How can a binder grip a surface where greasy side chains sit beside charges of both signs? This site, on an integrase zinc-binding domain-containing protein from Plakobranchidae, mixes leucine, proline and methionine with arginines, acids and amides across helices and loops. Covering its nonpolar parts also takes water away from their polar neighbours, which then need new partners.

The target sequence, possibly a single domain of the protein, is: MARQAIVNLPASSTKLQDIIACQKTDPELKEVRNYCSLGWPAFMPQNPLLQLYWDNQRYLTMVDDLLLYNDRIVIPREMRLEMLDKLHESHLGITKCRALAQTSIWWPNITSHIEEM

The binder is a nanobody, and it starts as: EVQLQESGGGLVQAGGSLRLSCAASGSIFSADFMGWYRQAPGKQREVVAVITSGGRINYVDSVKGRFTISRDNAKNTVYLQMNSLKPEDTAVYYCNVIRDGPIYTEEWGKGTLVTVSS

Predicted structure:
């Protein structure tokens, strides 16, 4: 699942290691990774950014040190603009490429962020 | 740049109702998160109710069934309907709007005081 999603991205396997590294340092994702391993809080988080992930906890898992939403790679905040730019640069039919990328990567409200492109 | 203004606070007897409004000076259509927080005297600010752009809603346990959050994108307004108010609901209520996209932005209102007398 994760490896198939990576193959379909417009990014190299080196990019996957960059994503893992940034997931570990992202203030919210490092906590989300811990929740996946150790258990989620029973109560709604005070941090509004963590709320967006807590609401989706049943879909978030760790596979091979990578945080996934179902079979989609969770993209840290600092890499989101780069990912949106890569979707825009695709030479293949825009609809097919965007649909494939949307099934390969995830962050809260990604659909609305892509639509604003 | 977007400014938020709360209204609808005041003094109310226990068991009463109030409706808070939070008007934005710019569009909130693209907001990822809108919420109401409260801060009681001597306490830290705590989350009360939140709503996302996808329409998911969460409440703190102490207000479930009594409070209802909603949004009206056409009016750039978020609301908090507060029913069956209790003295422990006394606090300054703040709204906020967050966009956590490629560029992070966060705006808070100035707050509106709600006092519930027993």
């Amino acid at each position: 699942m994760a490896r198939q999603a990576i193959v379909n991205l417009p990014a190299s396997s080196t990019k996957l290691q960059d994503i893992i590294a940034c997931q570990k340092t992202d203030p919210e994702l490092k906590e989300v990774r811990n929740y996946c391993s150790l258990g989620w809080p029973a109560f709604m988080p005070q941090n509004p950014l963590l709320q967006l992930y807590w609401d989706n906890q049943r879909y978030l898992t760790m596979v091979d040190d990578l945080l996934l939403y179902n079979d989609r790679i969770v993209i840290p905040r600092e890499m989101r603009l780069e990912m949106l730019d890569k979707l825009h640069e695709s030479h293949l039919g825009i609809t097919k490429c965007r649909a494939l990328a949307q099934t390969s990567i995830w962050w809260p409200n990604i659909t609305s962020h892509i639509e604003e492109m | 740049e977007v400014q938020l203004q709360e209204s609808g606070g005041g003094l109310v007897q226990a068991g009463g109702s109030l409706r808070l409004s939070c008007a934005a000076s710019g569009s909130i259509f693209s907001a990822d998160f809108m919420g109401w927080y409260r801060q009681a005297p001597g306490k830290q600010r705590e989350v009360v109710a939140v709503i996302t752009s996808g329409g998911r809603i969460n409440y703190v346990d102490s207000v479930k069934g009594r409070f209802t959050i909603s949004r009206d994108n056409a009016k750039n307004t978020v609301y908090l309907q507060m029913n069956s108010l209790k003295p422990e609901d006394t606090a300054v209520y703040y709204c906020n709007v967050i966009r956590d996209g490629p560029i992070y932005t966060e705006e808070w209102g100035k707050g509106t005081l709600v006092t519930v007398s027993s």

All structures and binding effects here are computed rather than measured. Residues are numbered sequentially along each chain, without an antibody scheme. Each mutant is built on and compared with the current lead, the best design so far.

What happens when N58Y and D100S are made together? The binder's Asn58, in CDR2, rests against target Trp54 and hydrogen-bonds to Asp55. Its Asp100, in CDR3, touches target Leu49 and forms salt bridges with Arg77 and Arg80. Predicted binding is reduced, and the mutant cannot be placed reliably on the target. Serine lacks the charge to pair with those arginines, but the bulky tyrosine could also be responsible.

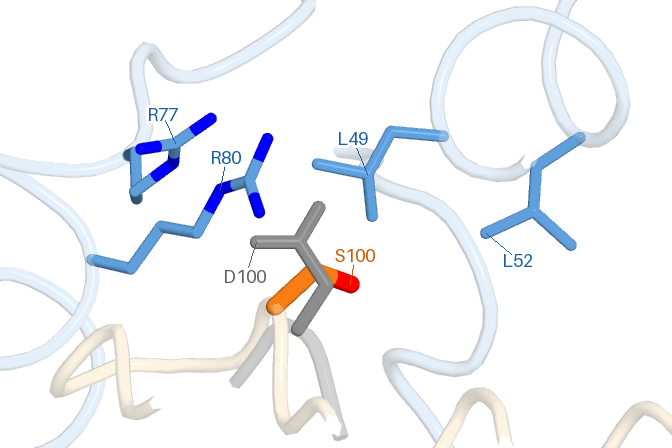
D100S near target Leu49, Arg77 and Arg80, with the old side chain gray, the new one orange and target residues blue. The close-ups each come from a single predicted structure, whose polar contacts are dashed; some don't hold up in repeat predictions, and the text doesn't count them.

How do two aromatics in CDR1, S30Y and D32W, fare? Ser30 only grazes target Glu116, while Asp32 hydrogen-bonds to target Asn109 and His113. The modelled interaction gets weaker, with no dependable structure to inspect. Tryptophan may fit poorly where a small acid accepts hydrogen bonds, though the two mutations cannot be separated.

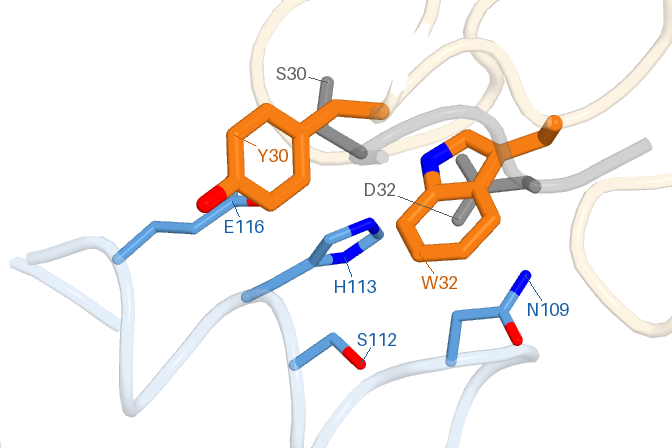
D32W and S30Y beside target Asn109, Ser112, His113 and Glu116.

What about the polar pair D32N and S53H? Asp32 and the CDR2 residue Ser53 both hydrogen-bond to target Asn109, and Asp32 also reaches His113. Predicted binding is again reduced, and the pose is uncertain. Removing a charge or adding a ring could each disturb this small polar network.

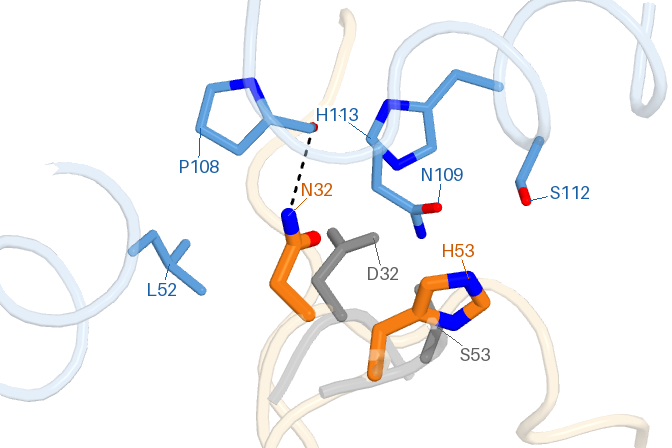
D32N and S53H with target Leu52, Pro108, Asn109 and His113.

Does one added hydroxyl, F33Y, make a difference? Phe33, in CDR1, lies against target Pro48, Gln51 and Leu52. Predicted binding is essentially unchanged, so the starting design remains the current lead. Tyr33 gains a hydrogen bond to Gln51 but gives up contact with Leu52, perhaps an even trade.

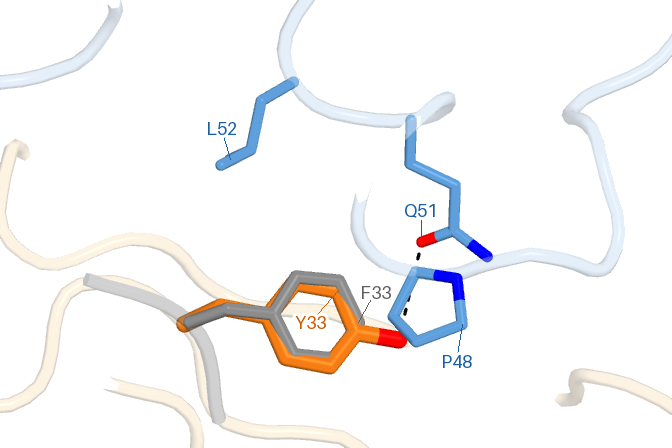
F33Y against target Pro48, Gln51 and Leu52.

What follows from S53I with I98L? Ser53 hydrogen-bonds to target Asn109, and Ile98, in CDR3, touches target Pro48. The modelled interaction stays about as strong, and neither mutation is kept. Ile53 leans on Asn109 instead, while Leu98 reaches both Pro48 and Leu49. The extra packing may offset the lost hydrogen bond.

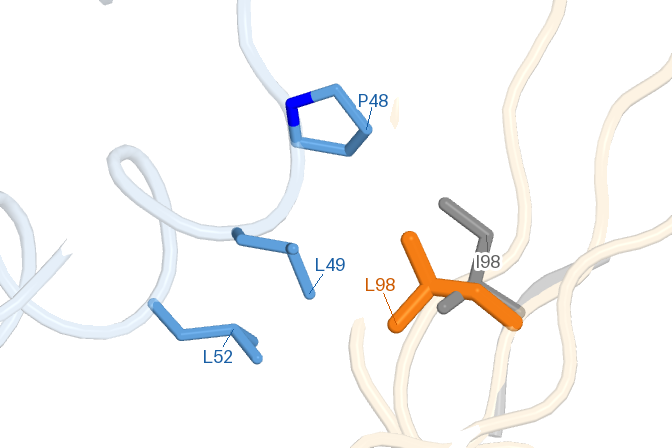
I98L near target Pro48, Leu49 and Leu52.

How does F33Y behave alongside R99K? Phe33 covers target Pro48, Gln51 and Leu52, and Arg99, in CDR3, forms a salt bridge with target Glu116. Predicted binding is improved, and this mutant becomes the current lead. Tyr33 covers the same residues and Lys99 keeps the bridge, so the contacts do not explain the gain. Since F33Y alone changes little, lysine seems to contribute, by itself or in combination.

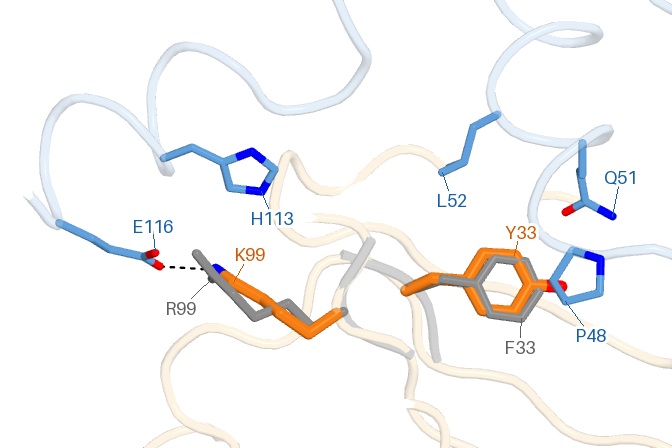
F33Y and R99K with target Pro48, Gln51, Leu52 and Glu116.

What do N58D and G101S do to this new background? Asn58 now touches target Met44 and hydrogen-bonds to Asp55, while Gly101, in CDR3, just brushes target Arg77 and His113. The modelled interaction gets weaker, and no trustworthy pose emerges. One plausible cause is repulsion between the new Asp58 and the target's Asp55.

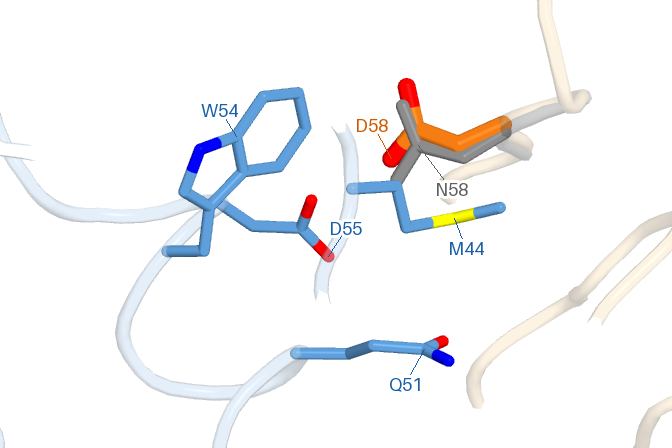
N58D among target Met44, Gln51, Trp54 and Asp55.

What if the charge is positive instead, with N58K accompanied by Y59V? Asn58 contacts target Met44 and Asp55, and its CDR2 neighbour Tyr59 hardly reaches Met44. Predicted binding is greatly reduced, leaving the placement unresolved. A nearby opposite charge is evidently no guarantee: lysine may be too long here, or Tyr59 may support the nanobody's own structure.

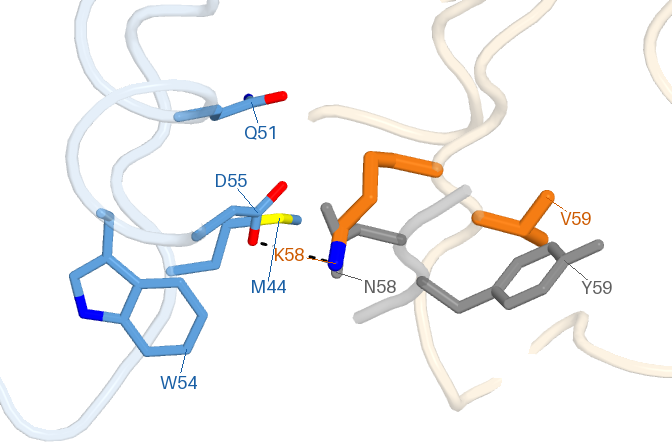
N58K and Y59V near target Met44, Gln51, Trp54 and Asp55.

What does G101S do alone? The glycine has only glancing contact with target Arg77 and His113. The modelled interaction gets stronger, and the mutation joins the current lead. Ser101 hydrogen-bonds to target Arg80 and rests on His113, which may outweigh the accompanying loss of the bond between binder Asp32 and target Asn109. This result also points to N58D as the liability in the earlier pair.

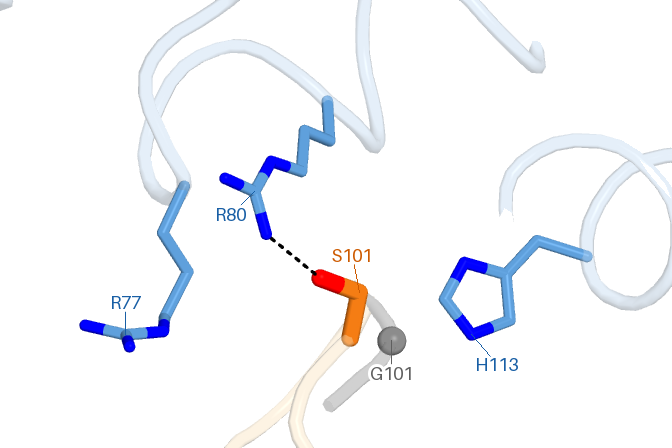
G101S beside target Arg77, Arg80 and His113.

What happens if an acid and a ring trade places through D32Y and Y33D? Asp32 touches target Asn109 and hydrogen-bonds to His113, while Tyr33 now covers target Pro48, Leu49 and Leu52. Predicted binding is sharply reduced, with no reliable pose. The swap probably mismatches both surfaces, putting a charge against nonpolar side chains and a bulky ring among polar ones.

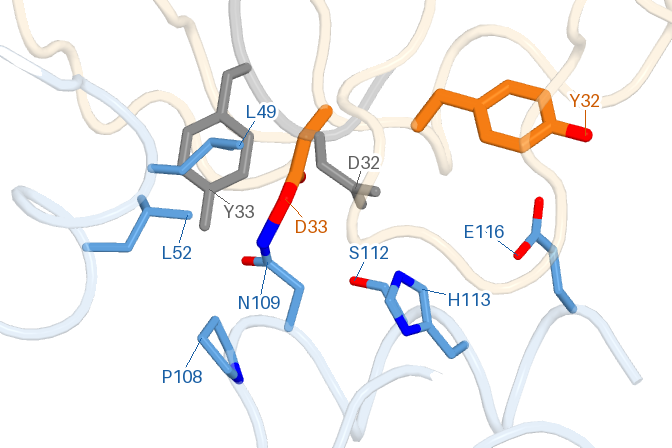
Y33D and D32Y with target Leu49, Leu52, Asn109 and His113.

How does moving a negative charge along CDR3, with I98E and D100Q, turn out? Both original residues touch target Leu49, and Asp100 pairs with target Arg77 and Arg80. The modelled interaction gets much weaker, and the new contacts cannot be trusted. Glutamine cannot form those salt bridges, and glutamate is likely a poor neighbour for leucine, so either mutation could hurt.

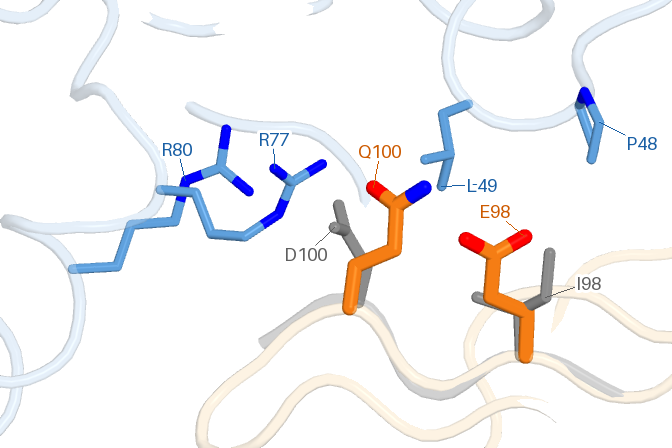
D100Q and I98E, laid onto the earlier design's pose, with target Pro48, Leu49, Arg77 and Arg80.

Does it matter if K99R restores the original arginine? Lys99 forms a salt bridge with target Glu116. Predicted binding is reduced. Arg99 makes the same bridge, while binder Ile98 takes over from Val50 against target Pro48. Lysine is thus favored in this background, although the contacts offer no clear reason.

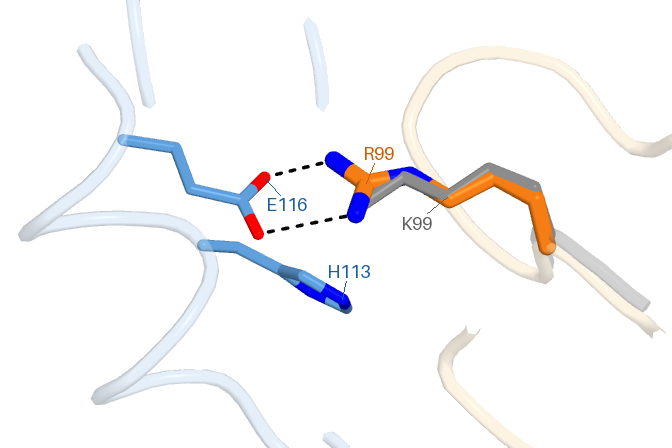
K99R near target His113 and Glu116.

What comes of combining N58Y with K99N? Asn58 touches target Met44 and bonds to Asp55, and Lys99 pairs with target Glu116. There is a large reduction in predicted binding, and the pose is in doubt. Asparagine gives up the charge at position 99, while tyrosine may crowd position 58, but their shares of the loss are unknown.

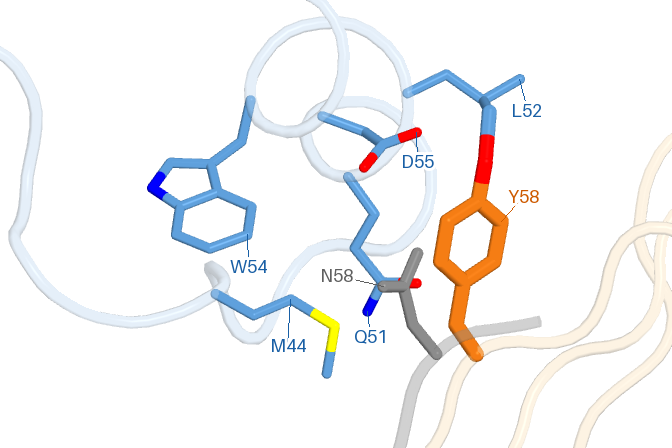
N58Y among target Met44, Gln51, Trp54 and Asp55.

And if Y33F takes the hydroxyl away again? Tyr33 lies across target Pro48, Leu49 and Leu52. The modelled interaction gets far weaker. Phe33 touches the same residues, and the only contact lost is between binder Val50 and target Gln51, which hardly explains so large an effect. A hydroxyl that makes little difference in the starting design matters here, showing how a residue's value can depend on its background.

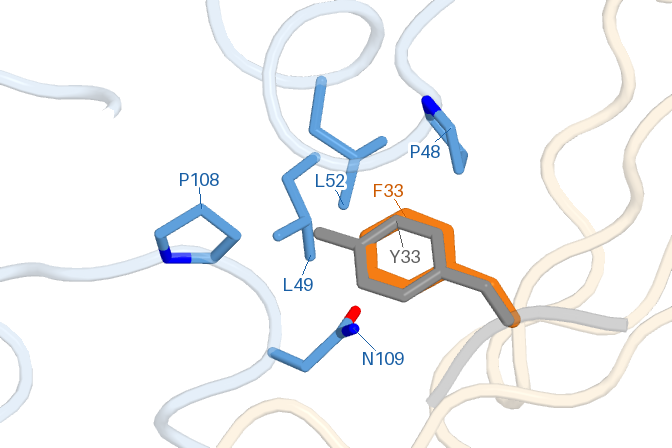
Y33F with target Pro48, Leu49, Leu52, Pro108 and Asn109.

What if Y33F comes with S101L? Tyr33 covers that same nonpolar patch, while Ser101 bonds to target Arg80 and touches His113. Predicted binding is reduced relative to the current lead. Phe33 now meets target Pro48 and Gln51, Leu101 nestles among target Arg80, Leu81, Trp107 and His113, and binder Lys99 loses its salt bridge. The drop is smaller than with Y33F alone, so leucine's broader packing may partly compensate.

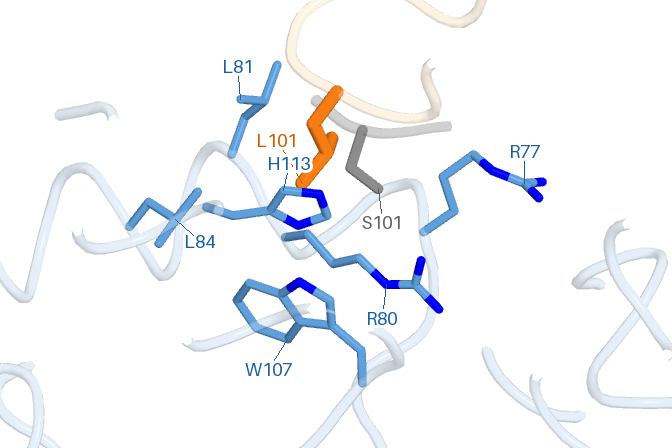
S101L among target Arg80, Leu81, Trp107 and His113.

How does the interface respond to P102F? Pro102, in CDR3, sits against target Leu81. Predicted binding is about unchanged, and proline stays. Phe102 spreads over target Arg80, Leu81 and Leu84, but other contacts come and go, with binder Thr52 losing its hold on target Leu52. The local gain may be cancelled by these shifts elsewhere.

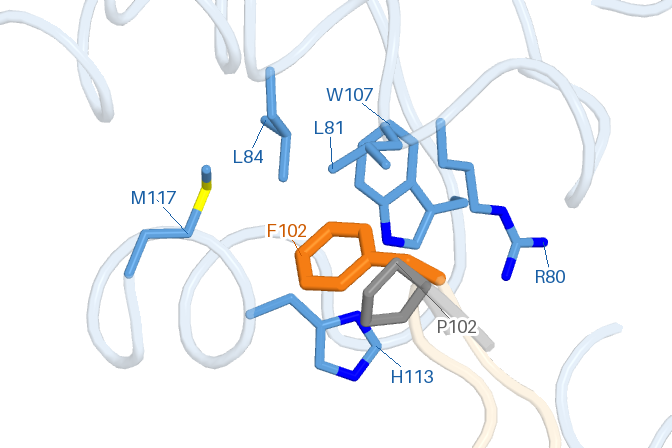
P102F near target Arg80, Leu81, Leu84 and Trp107.

What results from shortening one side chain and lengthening another, with V50A and D100E? Val50, in CDR2, touches target Pro48 and Gln51, and Asp100 meets target Leu49, Arg77 and Arg80. The modelled interaction gets stronger, making this mutant the current lead. Glu100 keeps both salt bridges. Ala50 scarcely reaches Gln51, which now hydrogen-bonds to binder Tyr33, while binder Ser101 loses its bond to Arg80. Alanine may give the tyrosine room to settle, though neither mutation is tested alone.

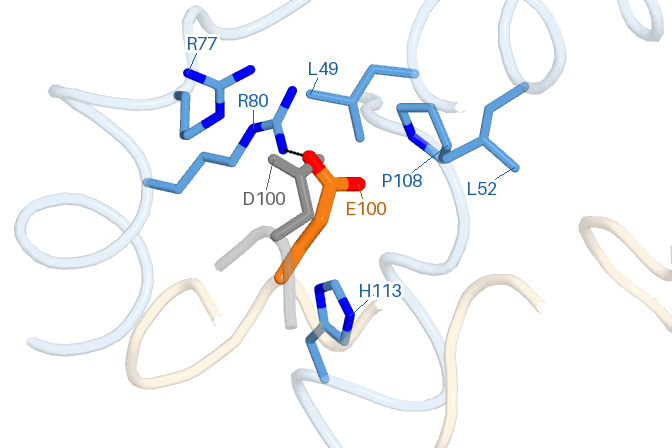
D100E beside target Leu49, Leu52, Arg77 and Arg80.

What happens when E100D restores the shorter acid and I103P adds a proline to CDR3? Glu100 touches target Leu49 and pairs with Arg77 and Arg80, whereas Ile103 has no consistent contact with the target. Predicted binding is improved, and both mutations are kept. Asp100 retains those contacts and adds a backbone hydrogen bond to Arg80. Pro103 makes no lasting contact itself, but binder Pro102 regains target Leu81, and binder Tyr104 moves from Leu49 to Arg77, bonding to its backbone. Proline may steady a useful loop shape, although its effect is not isolated.

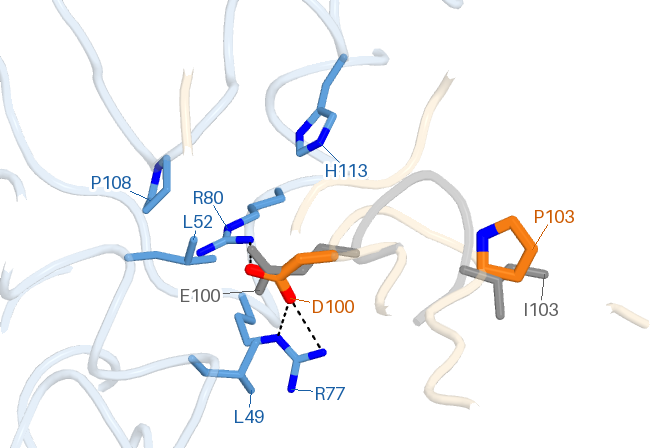
E100D and I103P with target Leu49, Arg77, Arg80 and His113.

This mutant is the best design overall, carrying F33Y, V50A, R99K, G101S and I103P relative to the start. Its predicted binding is greatly improved, and its interface is modelled with confidence.

Its sequence is: EVQLQESGGGLVQAGGSLRLSCAASGSIFSADYMGWYRQAPGKQREVVAAITSGGRINYVDSVKGRFTISRDNAKNTVYLQMNSLKPEDTAVYYCNVIKDSPPYTEEWGKGTLVTVSS

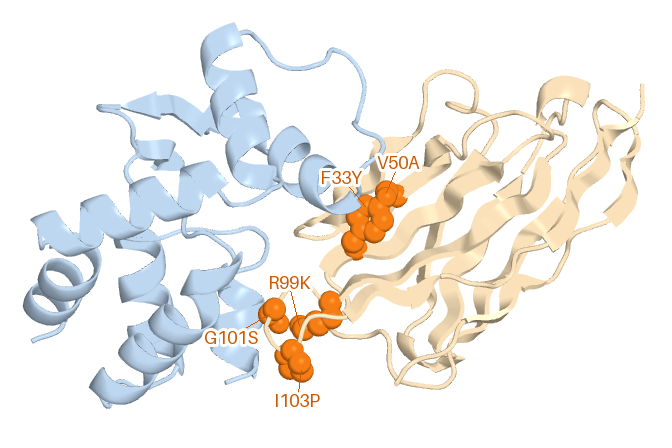
The whole final complex, with the target pale blue, the binder pale orange and side chains that differ from the start as orange spheres.

What, then, does this target want? In CDR3, the predictions favor an acid at position 100, aspartate or glutamate, facing target Arg77 and Arg80, and lysine at 99 facing target Glu116. Over the target's Pro48 and its neighbours, they favor tyrosine at 33, at least once Lys99 is present, and an aliphatic side chain at 98. Serine is preferred to glycine at 101, next to target His113. Ala50 and Pro103 belong to the best combination and may act indirectly, but each arrives with a second mutation.

The favored designs also keep small polar residues, with Asp32 facing target Asn109 and His113, and Asn58 facing target Asp55. Binder framework residues Tyr37, Val47 and Asp61 meet the target loop from Phe43 to Gln46, though their importance is untested. The predictions argue against mutants that neutralize position 99 or 100, put acids at 33 or 98, or replace Asp32 or Asn58, with the caution that this evidence comes from paired mutations. Added bulk at 102 brings no clear predicted gain, so matched chemistry appears to count for more than extra contact.